Client: The target is lipoprotein YghG from Escherichia coli: CASHNENASLLAKKQAQNISQNLPIKSAGYTLVLAQSSGTTVKMTIISEAGTQTTQTPDAFLTSYQRQMCADPTVKLMITEGINYSITINDTRTGNQYQRKLDRTTCGIVKA

The starting antibody Fv, numbered sequentially along each chain, is: VH: QVQLVQSGAEVKKPGASVKVSCKGSGYTFTDSKIHWVRQAPGQRLEWIGEIQPEDGGTRYNQKFKGRVTLTVDISASTAYMELSSLRSEDTAVYYCARFDYRESAFDIWGQGTLVTVSS VL: DVVMTQSPLSLPVTPGEPASISCRSSQSLLADYGYNFLNWYLQKPGQSPQLLIYGASDRASGVPDRFSGSGSGTDFTLKISRVEAEDVGVYYCMQNLYDPPTFGQGTKVEIK

Modelled complex:
Amino acid sequence: CASHNENASLLAKKQAQNISQNLPIKSAGYTLVLAQSSGTTVKMTIISEAGTQTTQTPDAFLTSYQRQMCADPTVKLMITEGINYSITINDTRTGNQYQRKLDRTTCGIVKA
Amino acid sequence: QVQLVQSGAEVKKPGASVKVSCKGSGYTFTDSKIHWVRQAPGQRLEWIGEIQPEDGGTRYNQKFKGRVTLTVDISASTAYMELSSLRSEDTAVYYCARFDYRESAFDIWGQGTLVTVSS
Amino acid sequence: DVVMTQSPLSLPVTPGEPASISCRSSQSLLADYGYNFLNWYLQKPGQSPQLLIYGASDRASGVPDRFSGSGSGTDFTLKISRVEAEDVGVYYCMQNLYDPPTFGQGTKVEIK
Repeated sequence: CASHNENASLLAKKQAQNISQNLPIKSAGYTLVLAQSSGTTVKMTIISEAGTQTTQTPDAFLTSYQRQMCADPTVKLMITEGINYSITINDTRTGNQYQRKLDRTTCGIVKA
Repeated sequence: QVQLVQSGAEVKKPGASVKVSCKGSGYTFTDSKIHWVRQAPGQRLEWIGEIQPEDGGTRYNQKFKGRVTLTVDISASTAYMELSSLRSEDTAVYYCARFDYRESAFDIWGQGTLVTVSS
Repeated sequence: DVVMTQSPLSLPVTPGEPASISCRSSQSLLADYGYNFLNWYLQKPGQSPQLLIYGASDRASGVPDRFSGSGSGTDFTLKISRVEAEDVGVYYCMQNLYDPPTFGQGTKVEIK
């Protein structure tokens, strides 16, 4: 039968498709614009709004977003199944990138 | 075991530049941002900027724009802060600090570097 | 810039007594996903700052449980249930939700 990685890769692809159905999503001057899969990773791309005056730092936004995602039952399930999330902010004002990886360790998920 | 070790005290004339080093050890240097903070005598702690070692990306306090440059040497696990066009009000202890994104806080600080600007 | 205001600025204490330090911010530090971007640091005499509390109420690793943080939004409190001699120094609150990150004036805690 298929390897564990092949099953997780299919779940990552499905998860990315599910997220994509609801894009764009705006919050606090940041917009989630893209969700893709690569292997077992769901890659999520966020941009800072060029025409919106946001004062929250990219790292503060990512910390809040990570906490919300790590609490989400669907995200918890996906991580338990071997999926991880790579969240990237592209700051359009500076060209800088900010990145967080969500997995069992960074979300604090302990297997029972 | 995790530590940040900074270069020694500097005495400078107005108009000169200073470059302070900050060497990280006991952790994977590229995993965490390095921030710079200063404290002038009798003044609050003041944020200067940040650098991400992996890609060299920087963010600066607008107060210092044009005078401060943050760099890294990954192979030496060392971050640098260079401050140019020094003035007497730049006399301060300069700290580097490691940013922990889980805590969203500065969890490890260097010992500080006194920079004295006198005419 | 977000203004951080501490009270009192000087706090003489007797060992074994409780201590309480107030910090107010000019803007709410409670982000959209329920996290308060408020930290407390202690700078002991002759030392660099050390992290005590993050997220308004969470103790950093190795910090004794006599230290507790509370508050949300704009009003925050650090409490020391029983002050010990090694607790002397200057306590700073700090916000990092908005650029630039900013610190309070400091509260000097010293033994009477």

Consultant: Every structure and effect described here comes from a computed prediction of the interface, not from measurement.

Client: Does heavy-chain Y101V with light-chain Y33F/P100T strengthen the hold on the target?

Consultant: No, predicted binding stays roughly where it was, so the start remains the working design. Without its hydroxyl, light-chain residue 33 in CDR-L1 loses hydrogen bonds to target Ser27 and Gln68 but gains contact with Phe61. Heavy-chain Val101 in CDR-H3 keeps the backbone hydrogen bond to target Thr63, while light-chain Thr100 only grazes the target.

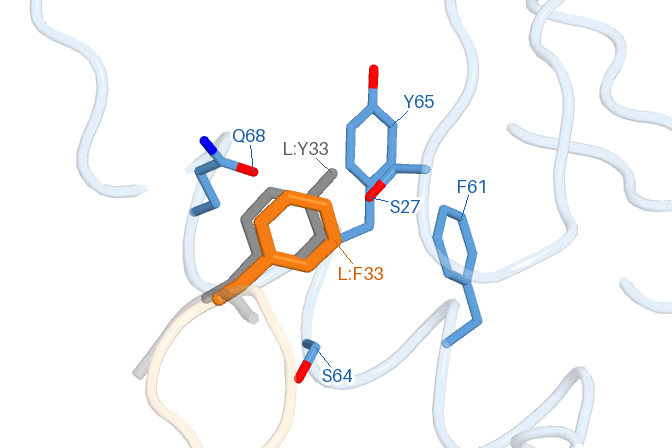
Light-chain Y33F, old side chain gray and new orange, with target Ser27, Phe61, Ser64, Tyr65 and Gln68 in blue. These views use one predicted model apiece and draw its polar contacts as dashes; the discussion ignores those that don't recur across predictions.

Client: Would heavy-chain K33Q/Y101T be expected to raise or lower binding?

Consultant: Lower it, most likely, and by a lot. Heavy-chain Lys33 in CDR-H1 forms a salt bridge with target Asp59 and lies against Tyr98. Neutral glutamine cannot supply that charge, a plausible cause, though the variant has no reliable modelled pose to inspect.

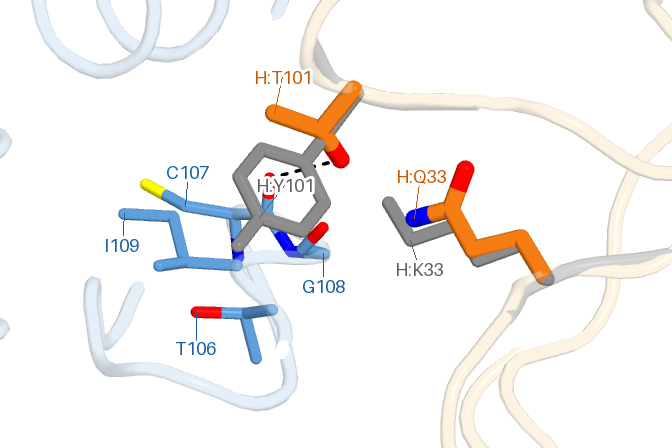
Heavy-chain K33Q/Y101T, with the old binder overlaid on the new pose, and target Thr106, Cys107, Gly108 and Ile109.

Client: Would heavy-chain K33Q/T58A disrupt binding?

Consultant: Yes, predicted binding is badly disrupted, and the pose is again uncertain. Heavy-chain Thr58 in CDR-H2 bonds to target Asn96 through its backbone, which alanine could also do, so suspicion falls on losing the lysine.

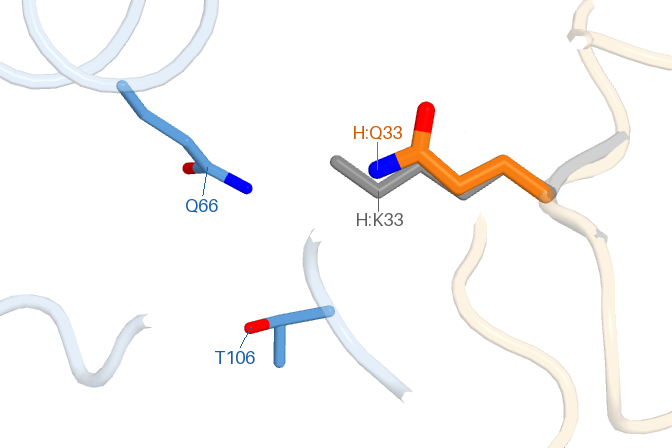
Heavy-chain K33Q, with the old binder overlaid on the new pose, and target Gln66 and Thr106.

Client: Does heavy-chain S104A with light-chain Y35F strengthen binding?

Consultant: No, modelled binding gets weaker. Each swap removes a hydroxyl, yet heavy-chain Ala104 still meets target Thr63, and light-chain Phe35 still meets target Arg67. Those contacts don't explain the drop, though elsewhere the backbone bond to target Asn96 disappears.

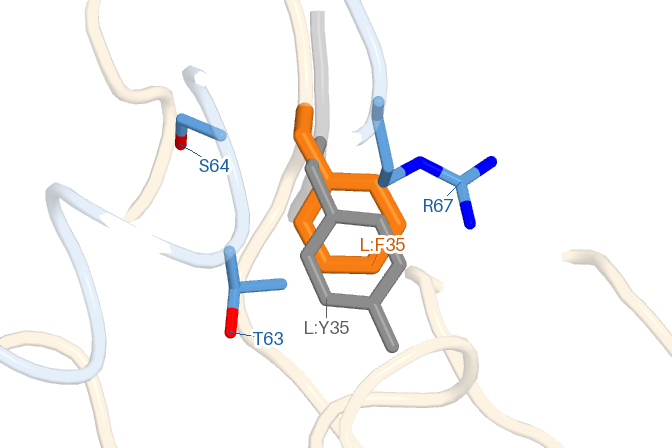
Light-chain Y35F with target Thr63, Ser64 and Arg67.

Client: Would heavy-chain E50V with light-chain Y98V raise or lower binding?

Consultant: Lower it, the prediction says. Removing heavy-chain Glu50 relieves a like-charge pairing with target Asp59. However, light-chain residue 98 in CDR-L3 exchanges contacts with target Thr55 and Gln56 for Thr54, and the bond to target Asn96 is lost. These losses may outweigh the relief.

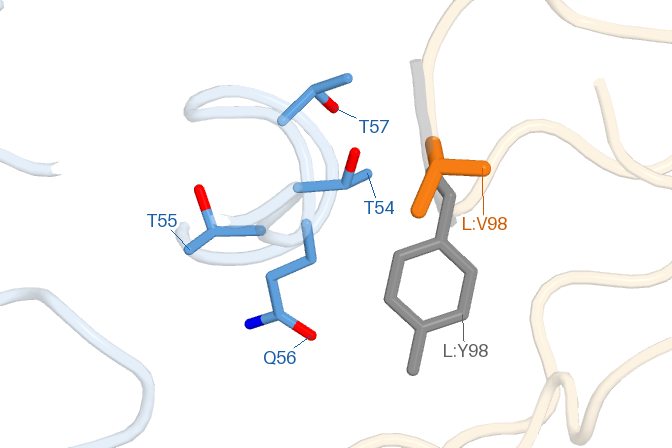
Light-chain Y98V with target Thr54, Thr55, Gln56 and Thr57.

Client: Would heavy-chain S104V with light-chain Y33F/Y35D disrupt binding?

Consultant: No, it enhances predicted binding and becomes the working design. Where tyrosine simply rested against target Arg67, light-chain Asp35 forms a salt bridge, plus a hydrogen bond to target Ser64. Light-chain Phe33 reaches target Phe61, and heavy-chain Val104 adds nonpolar contact with target Ala60. The charge pairing looks important, but no swap is isolated.

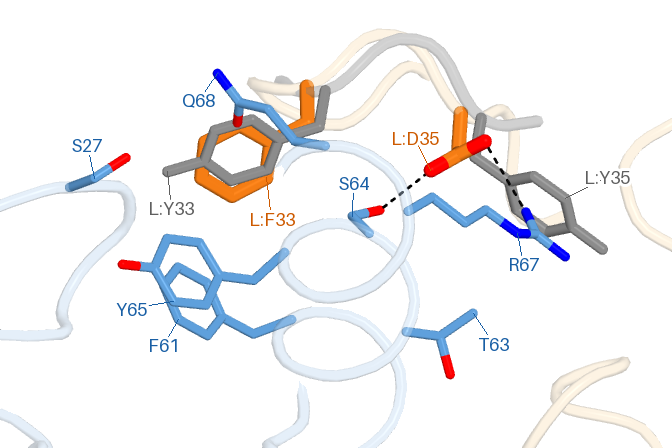
Light-chain Y33F/Y35D with target Phe61, Ser64, Tyr65, Arg67 and Gln68.

Client: Does heavy-chain T58H with light-chain D32S/L97S tighten the hold?

Consultant: Yes, it strengthens computed binding, and all three swaps carry forward. The contacts don't show why. Light-chain residue 32 gives up hydrogen bonds to target Ser27 and Ala28, and light-chain residue 97 loses contact with target Gln56. Backbone bonds persist from heavy-chain His58 to target Asn96 and from light-chain Ser97 to target Thr57.

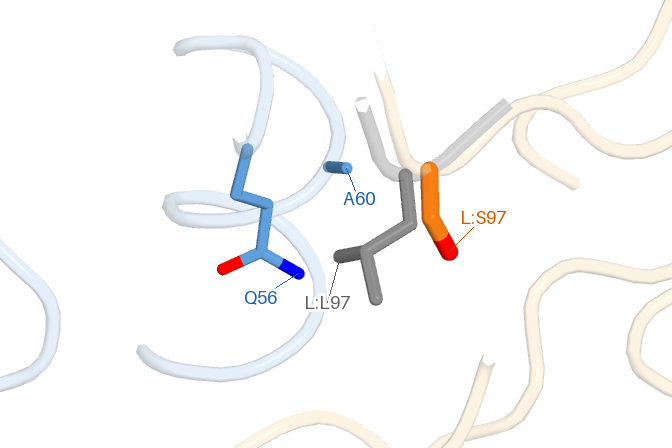
Light-chain L97S with target Gln56 and Ala60.

Client: Relative to that working design, would light-chain S32D/F33Y/S97L be expected to raise or lower binding?

Consultant: Lower it, most likely. Contacts with target Ser27 and Gln56 return, but light-chain Tyr33 shifts away from target Phe61 and Tyr65 toward Arg67 and Ala71. Light-chain Asp35 also loses its bond to target Ser64, suggesting that CDR-L1 sits less well on the target helix.

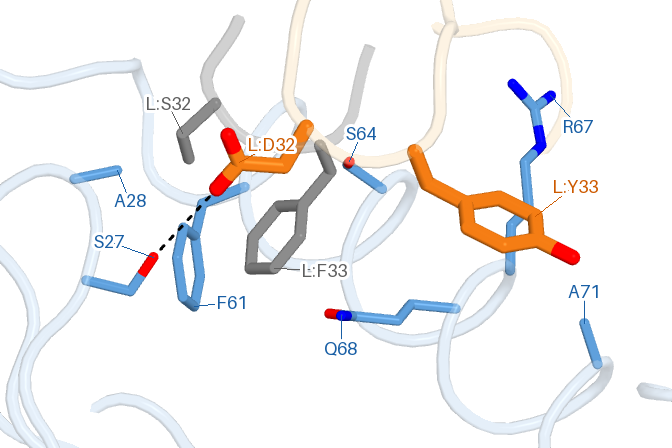
Light-chain S32D/F33Y with target Ser27, Phe61, Ser64, Arg67, Gln68 and Ala71.

Client: Would heavy-chain K33Q/Y101L with light-chain D35G disrupt binding?

Consultant: Yes, severely in the prediction, which finds no dependable pose. The swaps remove the charged partners of both target Asp59 and Arg67, which probably accounts for the drop.

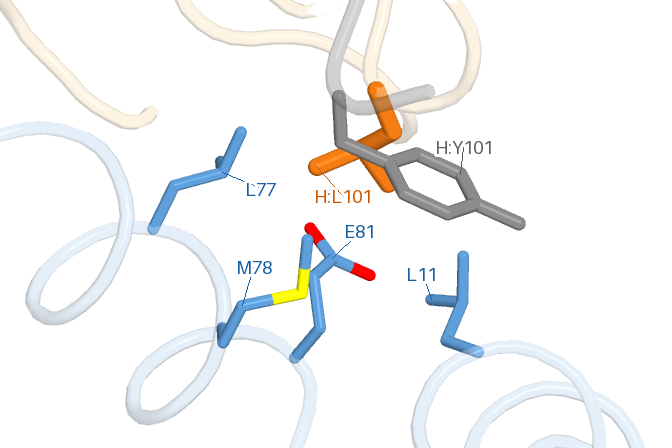
Heavy-chain Y101L, with the old binder overlaid on the new pose, and target Leu11, Leu77, Met78 and Glu81.

Client: Does light-chain A31D/S97L strengthen binding?

Consultant: Yes, predicted binding strengthens, making this the working design. Light-chain Ala31 only brushes target Gln56, whereas aspartate accepts hydrogen bonds from both Gln56 and Ser64. Light-chain Leu97 also regains contact with target Gln56. Since that leucine appears in weaker designs too, the aspartate seems the likelier contributor, though it is not tested alone.

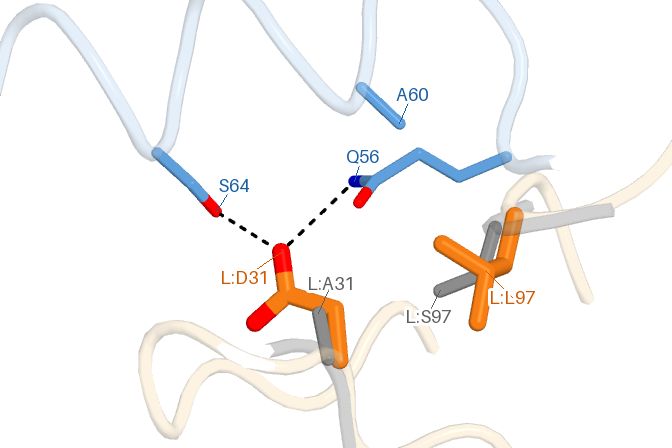
Light-chain A31D/S97L with target Gln56, Ala60 and Ser64.

Client: Would heavy-chain Y101R/R102G be expected to raise or lower binding?

Consultant: Neither; it would likely leave binding unchanged, so the working design stays. Heavy-chain Arg101 keeps the backbone bond to target Thr63 and adds a bond to the backbone of Gln99, perhaps offset by repulsion from target Arg100. Heavy-chain residue 102 makes little contact before or after.

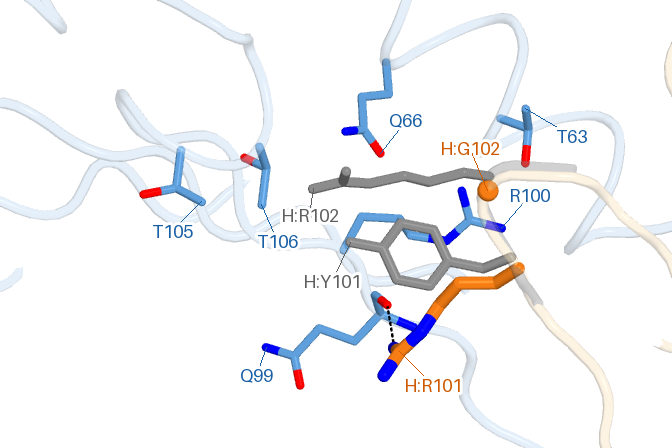
Heavy-chain Y101R/R102G with target Thr63, Gln66, Gln99 and Arg100.

Client: Would heavy-chain R102N with light-chain F33S/D35T disrupt binding?

Consultant: Yes, modelled binding falls sharply. Small, polar light-chain Ser33 loses the ring's contacts with target Phe61 and Tyr65, and light-chain Thr35 offers target Arg67 a hydrogen bond in place of a salt bridge. A new bond from heavy-chain Asn102 to target Gln66 apparently cannot compensate.

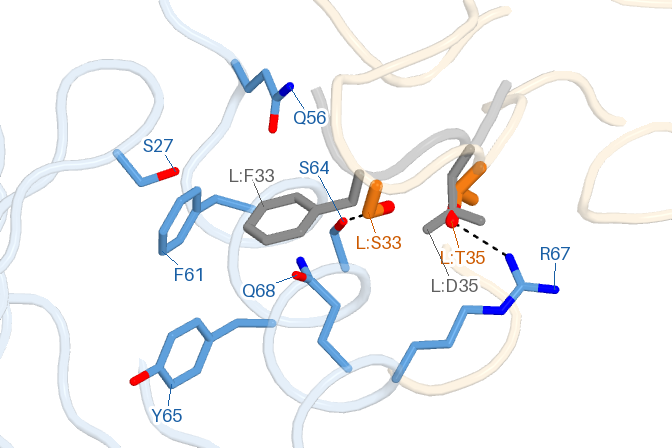
Light-chain F33S/D35T with target Phe61, Ser64, Tyr65, Arg67 and Gln68.

Client: Does heavy-chain K33E/H58A with light-chain F33Y strengthen the hold?

Consultant: No, predicted binding gets weaker. Heavy-chain Glu33 puts a negative charge beside target Asp59, the likeliest cause, and light-chain Asp31 loses hold of target Gln56. Heavy-chain Ala58 keeps its backbone bond, and light-chain Tyr33 keeps the ring contacts. Why this charge reversal costs less than the trials with glutamine there is unclear.

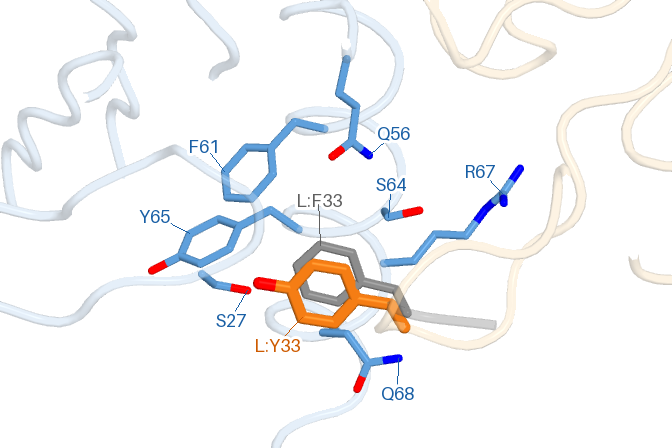
Light-chain F33Y with target Gln56, Phe61, Ser64, Tyr65 and Gln68.

Client: Would heavy-chain Y101P with light-chain D35E/P100T raise or lower binding?

Consultant: Neither; expected binding is about the same, and the swaps are not kept. Light-chain Glu35 preserves the salt bridge to target Arg67 without bonding to Ser64, suggesting that charge matters most there. Even proline at heavy-chain 101 retains the backbone bond to target Thr63, and light-chain Thr100 makes no lasting contact.

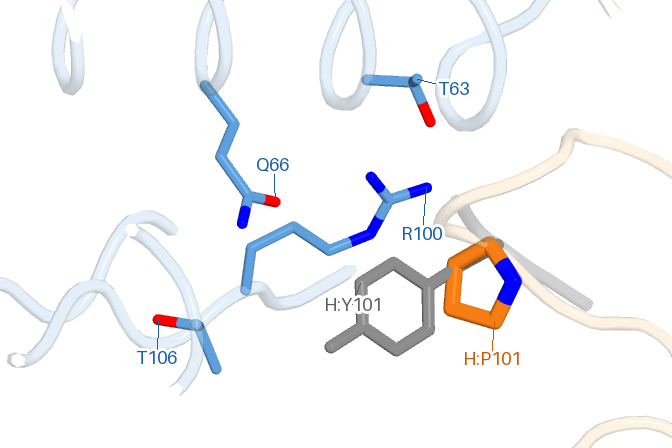
Heavy-chain Y101P with target Thr63, Gln66, Arg100 and Thr106.

Client: Which design comes out best overall?

Consultant: The one carrying heavy-chain T58H/S104V and light-chain A31D/D32S/Y33F/Y35D, predicted to bind far better than the start, with a confidently modelled interface: VH: QVQLVQSGAEVKKPGASVKVSCKGSGYTFTDSKIHWVRQAPGQRLEWIGEIQPEDGGHRYNQKFKGRVTLTVDISASTAYMELSSLRSEDTAVYYCARFDYREVAFDIWGQGTLVTVSS VL: DVVMTQSPLSLPVTPGEPASISCRSSQSLLDSFGDNFLNWYLQKPGQSPQLLIYGASDRASGVPDRFSGSGSGTDFTLKISRVEAEDVGVYYCMQNLYDPPTFGQGTKVEIK

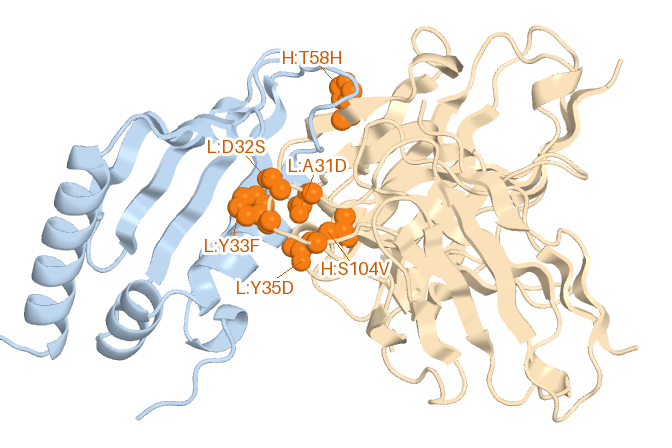
The whole final complex, target pale blue and binder pale orange, with side chains that differ from the start as orange spheres.

Client: What does this target want from a binder?

Consultant: The predictions favor opposite charges along the target helix: lysine at heavy-chain 33 for target Asp59, and aspartate or glutamate at light-chain 35 for target Arg67. They also favor a ring at light-chain 33, preferably phenylalanine, against target Phe61 and Tyr65, and aspartate at light-chain 31 linking target Gln56 and Ser64. Light-chain Leu97 and Tyr98 cover the target loop from Thr54 to Thr57, and heavy-chain Val104 offers a small nonpolar surface to target Thr63.

Heavy-chain 58 and 101 bond through their backbones and appear more tolerant. Because the swaps come in groups, these assignments are inferences, but the predictions argue against neutralizing or reversing heavy-chain Lys33, and against giving up the ring at light-chain 33 together with the acid at light-chain 35.